# An antibody Fv against the chaperone NapD

The target is the chaperone NapD from Pseudomonadota: MSHEQTEDEGYIGCIVGAVVQLKPDTATETGQQLAACAGVEIHGEDEQSRLVITMEAATSKAALKLTEQIQNMDGVLSVTPVYQHCEENQQQDQQGGWKWR

The starting Fv, with heavy chain (HC) and light chain (LC) each numbered sequentially: VH: QVQLLESGGKLVKPGGSLRLSCAASGFTFSDSAMIWIRQAPGKGLEWISYISLLGWEKIYADSLMGRFTISRDNAKNSLYLQMNSLRTEDTAVYYCARVSTEPIGGIPMKTGFKHWGQGTLVTVSS VL: DIVMTQSPLSLPVTPGEPASISCRSSQSLYRRYGPTWFEWYLQKPGQSPQLLIYLVSNRASGVPDRFSGSGSGTDFTLKISRVEAEDAGVYYCMQDTEFPITFGGGTKVEIK

Here is the predicted structure of the unmutated complex.
């Protein structure tokens, strides 16, 4: 697979890698629904109905919201983030910053 | 109304470089992955490259052998293709296209490449 | 790479008659955890391609109901129940189930 992470600076947003545990009895249907979500890519699977996914979102808050939406899907037992990388455009701010988490 | 407009195609000599642009309007550009597809004269469609919504993932056809770079500037609603070390077999009309989504059951689902630009012609010839 | 093979390469059709186009993939497009990303496109003379069918059988918005798609695994079919003059052009199948994205070689539909 010819995947390439950009070396260009300047992209704003978050990418989150996660492990998703699906209910075994509906795993095919749930996995197909998950794979079709905008911003979600499936990168791996195992025989225990676990999927490795990535999620892209414009902000860390949006990434958290997408994670919660996936956790609330019928047939999803858990979503466990395993890595995260965010680039945020820091605006000039009289109060001096932002918080991540 | 969704519109995509490619530009930058022209005659270049083998070994040359060229940058194509695709201007997008009528939708939120950062909500869509984008692709480049080319069509040599009298030939079929060939996928070239993919870029994710925010540019974290870029994928290329192996036939390009690392000579092309896809990029996007979401603040300018623009998609780019940098083409280096051009060869005569790169002669084609180059299209940009949008990976469309539709809400199905309240979830935005991918629905294929509904919106294409008109194409821009790149000719590589001595 | 998944090779997409279309047949026939050329299809002359009388207006009002049905037409059928076949596309065969070199590997199954079934995925346990993902849809079958299989699509049909039409390129009319002098125009950009336009999406007809996505996810094997779903008509894109604005596509007449005389177009239908079906299939699974490696075998896919586009049917036009009553061909009209504006249906002339080159039809392409495409898979996006795995990279690289690949297209069929095209089927030229001509109205006689």

All structures and binding effects here are computed, not measured, and may be mistaken.

## CDRs of both chains

Problem: The starting design is the incumbent, and its pose is too uncertain to assign contacts. Tag the variant with HC Ile51Lys (CDR-H2) and LC Arg31Phe (CDR-L1) as better, worse or a tie.

Solution: Worse, by prediction. The pose stays uncertain, so contacts offer no explanation.

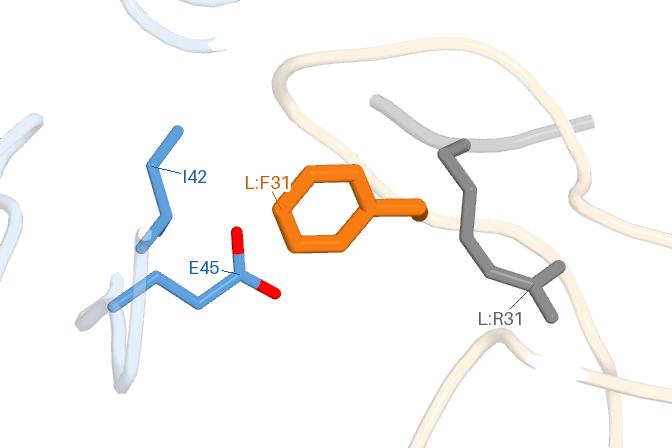
LC Arg31Phe with target Ile42 and Glu45, showing the old side chain in gray, the new in orange and target residues in blue. Each close-up shows one of several predicted models, with close polar atoms joined by dashes; a bond that most other predictions lack is treated as absent in the text.

Problem: If HC Pro108Tyr (CDR-H3) and LC Tyr33Phe (CDR-L1), both at sites without known contacts, were the only differences from the incumbent, would binding remain the same?

Solution: No, it is predicted to decrease. Again, no reliable pose emerges to show why.

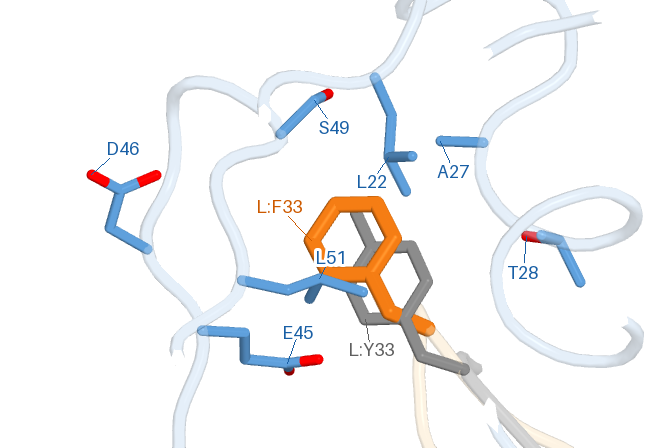
LC Tyr33Phe with target Ala27, Thr28, Glu45 and Leu51.

Problem: HC Leu53 and Lys58, in CDR-H2, have no assignable partners. Would the Fv bind better or worse after Leu53Lys and Lys58His?

Solution: Worse, the prediction suggests. The pose is unresolved, and neither mutation can be singled out.

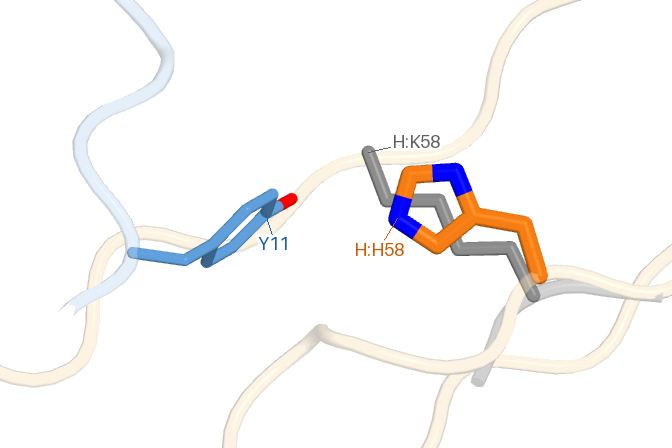
HC Lys58His with target Tyr11, the old binder laid onto the new pose.

Problem: Statement: HC Leu53Tyr alone, at that same unplaced leucine, would impair recognition of the target. True?

Solution: True, recognition is predicted to suffer. The bulkier ring is the only change, but without a dependable pose its effect on contacts is unknown.

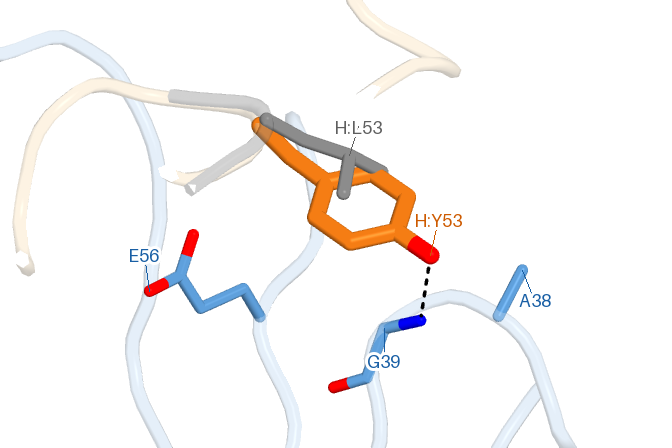
HC Leu53Tyr with target Ala38, Gly39 and Glu56.

## The CDR-L1 tip and CDR-H2

Problem: LC Tyr33 and Pro35 have no established contacts. Could you tell me whether the Tyr33Phe, Pro35Thr variant binds more tightly or more loosely than the incumbent?

Solution: More loosely, as modelled. Removing proline may relax the loop, though no trustworthy pose supports that guess.

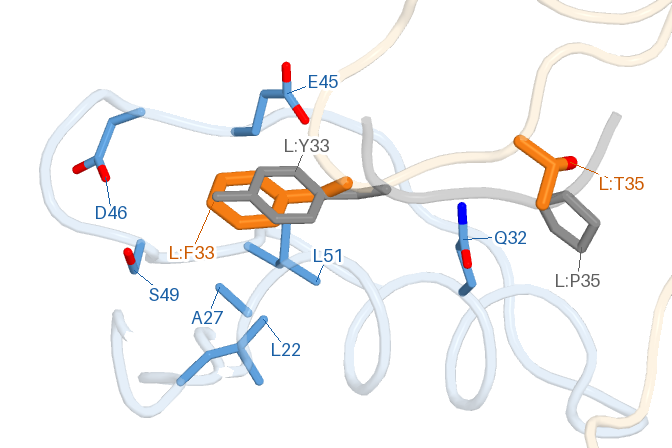
LC Tyr33Phe and Pro35Thr with target Ala27, Gln32, Glu45 and Leu51.

Problem: Does LC Tyr33Phe alone, removing just the hydroxyl of this unplaced tyrosine, improve complementarity with the target?

Solution: No, predicted binding is about unchanged, and the starting design stays. Phe33 does settle against target Thr28, Gly31, Glu45 and Leu51. The hydroxyl seems dispensable here, which casts suspicion on the accompanying mutations, HC Pro108Tyr and LC Pro35Thr, in the earlier pairs.

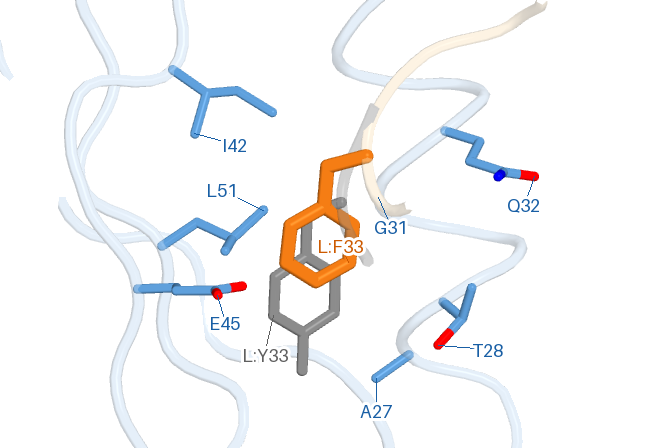
LC Tyr33Phe with target Thr28, Gly31, Glu45 and Leu51.

Problem: The incumbent gives no reliable position for HC Trp56 or LC Gly34. Tag the HC Trp56Phe, LC Gly34Ser variant as better, worse or a tie.

Solution: Better, by a large predicted margin, and it becomes the incumbent. HC Phe56 rests against target Tyr11, Gly13, Cys14, Ile15, Glu56 and His85, while LC Ser34 makes a backbone hydrogen bond to target Gln32. The smaller ring may fit this partly nonpolar patch better, and serine may steady its loop, but the credit cannot be divided.

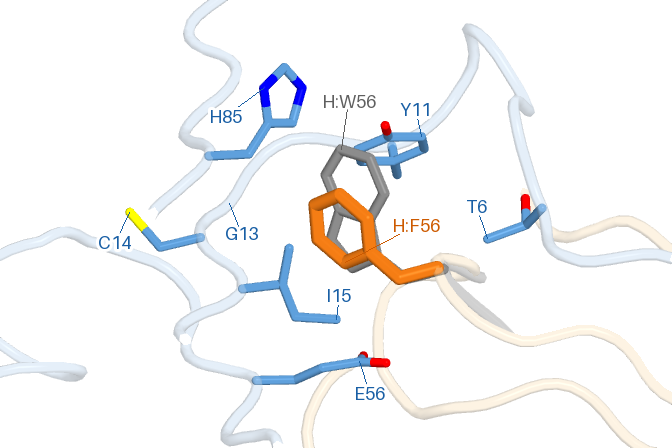
HC Trp56Phe with target Tyr11, Gly13, Cys14, Ile15, Glu56 and His85.

Problem: LC Tyr33 now lies against target Ala27, Thr28, Glu45 and Leu51, and LC Pro35 against target Gln32. With Tyr33His and Pro35Ile as the only differences, would binding remain the same?

Solution: No, it is predicted to fall sharply, and the pose becomes uncertain. A smaller, more polar ring and the loss of proline's rigidity could each unseat CDR-L1.

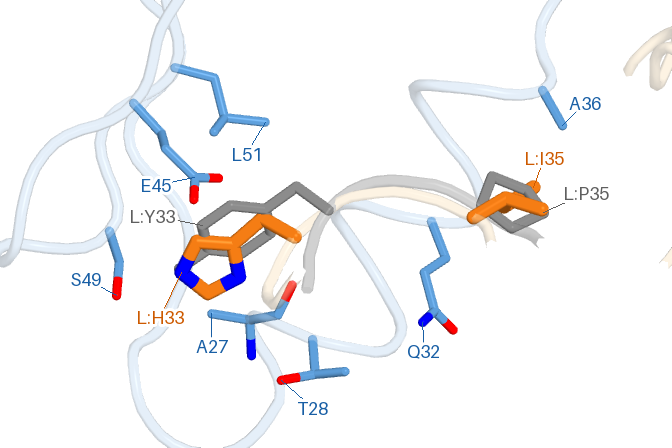
LC Tyr33His and Pro35Ile with target Ala27, Thr28, Gln32, Glu45 and Leu51.

## CDR-H2 and neighboring loops

Problem: HC Leu53 touches target Gly39. HC Leu54 contacts target Gly13, Glu56, Ala57 and Ala58, with a backbone hydrogen bond to Glu56. Would the Fv bind better or worse after Leu53Tyr and Leu54Lys?

Solution: Much worse, by prediction, and no dependable pose remains. Tyr53 has already fared poorly alone, and Lys54 plausibly adds the cost of burying a charge among small nonpolar residues.

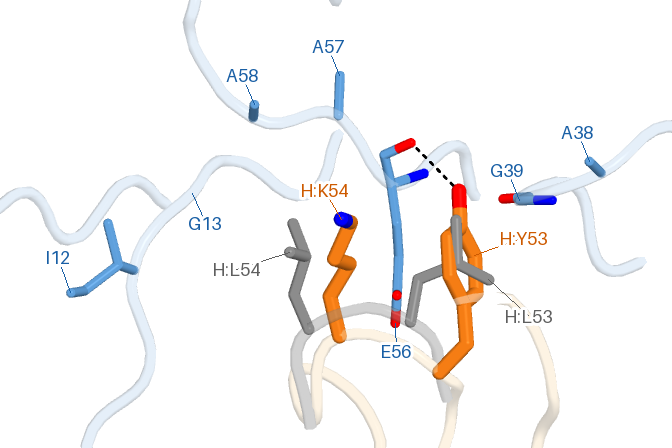
HC Leu53Tyr and Leu54Lys with target Gly13, Gly39, Glu56, Ala57 and Ala58.

Problem: HC Leu53 meets target Gly39, and LC Trp37 meets target Ala36. Statement: HC Leu53Arg with LC Trp37Phe would impair recognition. True?

Solution: True, predicted recognition is greatly impaired. Arg53 still touches target Gly39 and hydrogen-bonds to target Glu56, but Phe37 finds no stable partner. The pose shifts: HC Glu57 gains contacts with target Ile15 and Thr54, while HC Ile107 loses target Cys37 and HC Pro108 loses its backbone bond with target Ala38. The new contacts apparently cannot repay the loosened grip on this stretch.

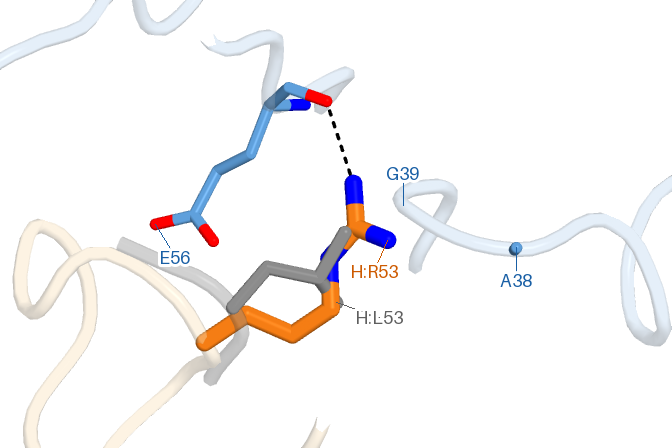
HC Leu53Arg with target Ala38, Gly39 and Glu56.

Problem: HC Glu57 hydrogen-bonds to target His43 and sits near target Glu41, while HC Lys114 (CDR-H3) has no lasting contact. Could you tell me whether the Glu57Arg, Lys114Tyr variant binds more tightly or more loosely?

Solution: More tightly, as modelled, so both mutations enter the incumbent. Arg57 packs against target Glu41 and forms a salt bridge with it, while Tyr114 makes no consistent contact. Turning repulsion into attraction is the likely reason, although neither mutation is tested alone.

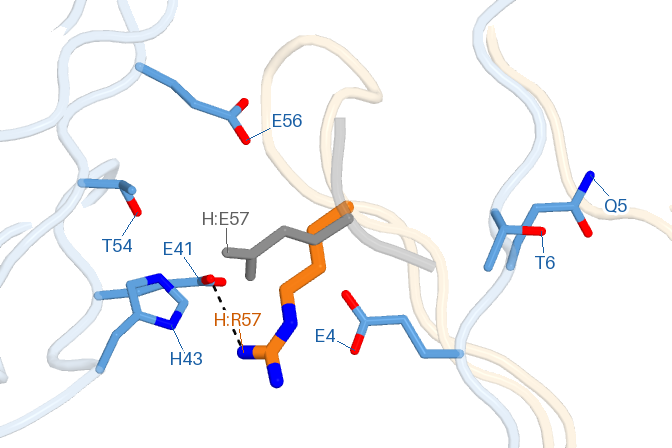
HC Glu57Arg with target Glu4, Glu41 and His43.

## The LC loops and CDR-H2

Problem: LC Ser34 makes a backbone hydrogen bond to target Gln32, and LC Pro100 (CDR-L3) has no regular partner. Do Ser34Asn and Pro100Val improve complementarity?

Solution: No, predicted binding is about the same, and the incumbent stays. Asn34 keeps the bond, which needs no particular side chain, and Val100 finds no partner. Elsewhere, gains such as CDR-H3 contacts with target Gln69 and Met73 may offset losses at HC Tyr50 and Phe56.

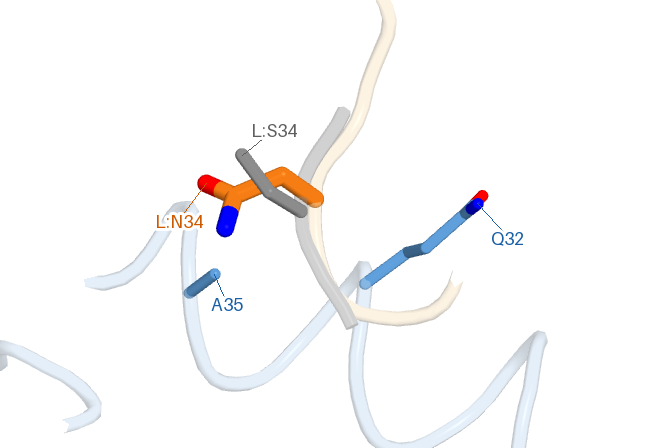
LC Ser34Asn with target Gln32 and Ala35.

Problem: LC Tyr33 covers target Leu22, Ala27, Thr28, Gly31, Glu45 and Leu51, while LC Phe99 (CDR-L3) has no persistent contact. Tag the Tyr33His, Phe99Asp variant as better, worse or a tie.

Solution: Worse, by a large predicted margin. His33 hydrogen-bonds to target Glu45 but retains packing only there and at Leu51, and Asp99 finds no partner. A new salt bridge from LC Arg32 to target Glu45 does not compensate. Lost ring coverage probably matters, though Asp99 also adds negative charge against an acidic target.

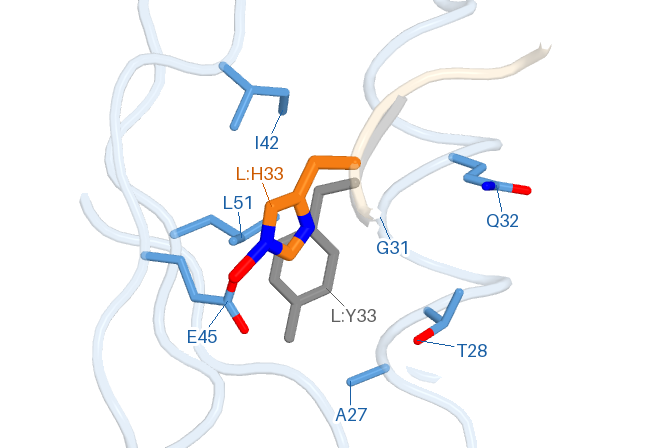
LC Tyr33His with target Ala27, Thr28, Gly31, Glu45 and Leu51.

Problem: HC Leu54 contacts target Gly13, Glu56, Ala57 and Ala58, its backbone bonded to Glu56. If Leu54Ile were the only difference, would binding remain the same?

Solution: No, it is predicted to increase, and Ile54 is carried forward. It packs against target Tyr11, Gly13, Cys14, Ile15 and Glu56, taking over some contacts from HC Phe56. Its backbone bond persists, and HC Leu53 and Gly55 add their own to target Glu56. Branching nearer the backbone seems to seat the loop better.

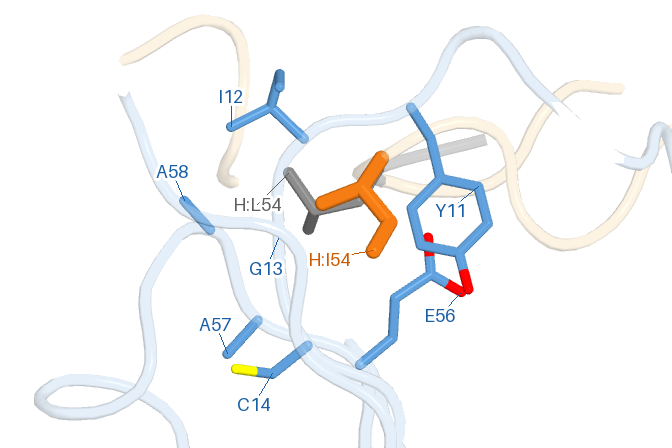
HC Leu54Ile with target Tyr11, Gly13, Cys14 and Glu56.

Problem: HC Tyr50 (CDR-H2) only grazes target Glu41, and LC Ser34 has its backbone bond to target Gln32. Would the Fv bind better or worse after HC Tyr50Ile and LC Ser34Asn?

Solution: Neither; predicted binding is similar, and the incumbent stays. Ile50 has no stable contact and Asn34 preserves the bond, so little of importance seems to change.

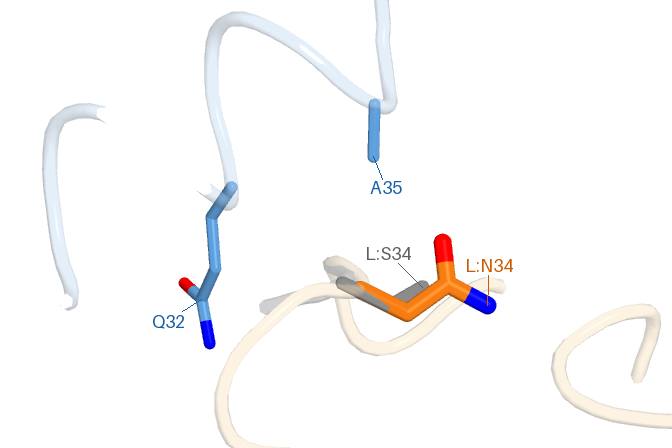
LC Ser34Asn with target Gln32 and Ala35.

## The whole interface

The best design carries HC Leu54Ile, Trp56Phe, Glu57Arg and Lys114Tyr, plus LC Gly34Ser. It has a confident pose and is predicted to bind far better than the start.

Its sequence: VH: QVQLLESGGKLVKPGGSLRLSCAASGFTFSDSAMIWIRQAPGKGLEWISYISLIGFRKIYADSLMGRFTISRDNAKNSLYLQMNSLRTEDTAVYYCARVSTEPIGGIPMKTGFYHWGQGTLVTVSS VL: DIVMTQSPLSLPVTPGEPASISCRSSQSLYRRYSPTWFEWYLQKPGQSPQLLIYLVSNRASGVPDRFSGSGSGTDFTLKISRVEAEDAGVYYCMQDTEFPITFGGGTKVEIK

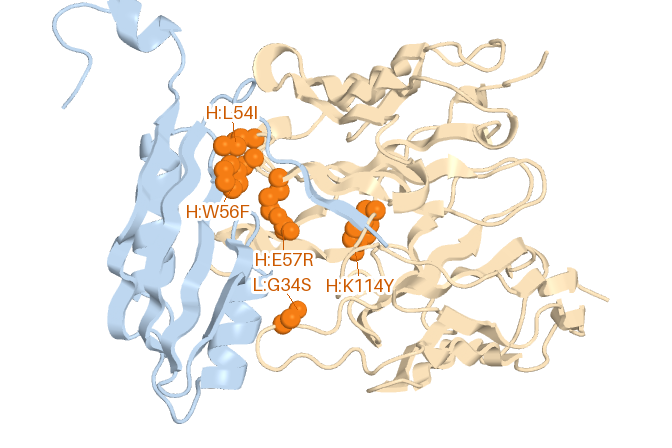
The final complex, with the target pale blue, the binder pale orange and side chains that differ from the start as orange spheres.

In CDR-H2, the predictions favor nonpolar HC Ile54 and Phe56 against target Tyr11 and Ile15, with the backbone of HC residues 53–55 bonded to target Glu56. Positive charge suits the adjoining acids: HC Arg57 pairs with target Glu4 and Glu41, and HC Lys58 with target Glu7. HC framework residues Tyr60 and Asp62 hold the target's N-terminus.

The predictions also favor keeping HC Ile107 through Lys110 along target Ala35 through Ala38, with LC Trp37 on target Ala36. LC position 33 suits a large aromatic ring over target Thr28, Gly31 and Leu51. LC position 34 appears to accept serine or asparagine, since its backbone makes the bond.

They argue against an acid at HC 57 and against replacing HC Leu53 with tyrosine, lysine or arginine. Lysine at HC 54, histidine at LC 33 and loss of LC Pro35 or HC Pro108 also look unfavorable, though each is seen only alongside another mutation.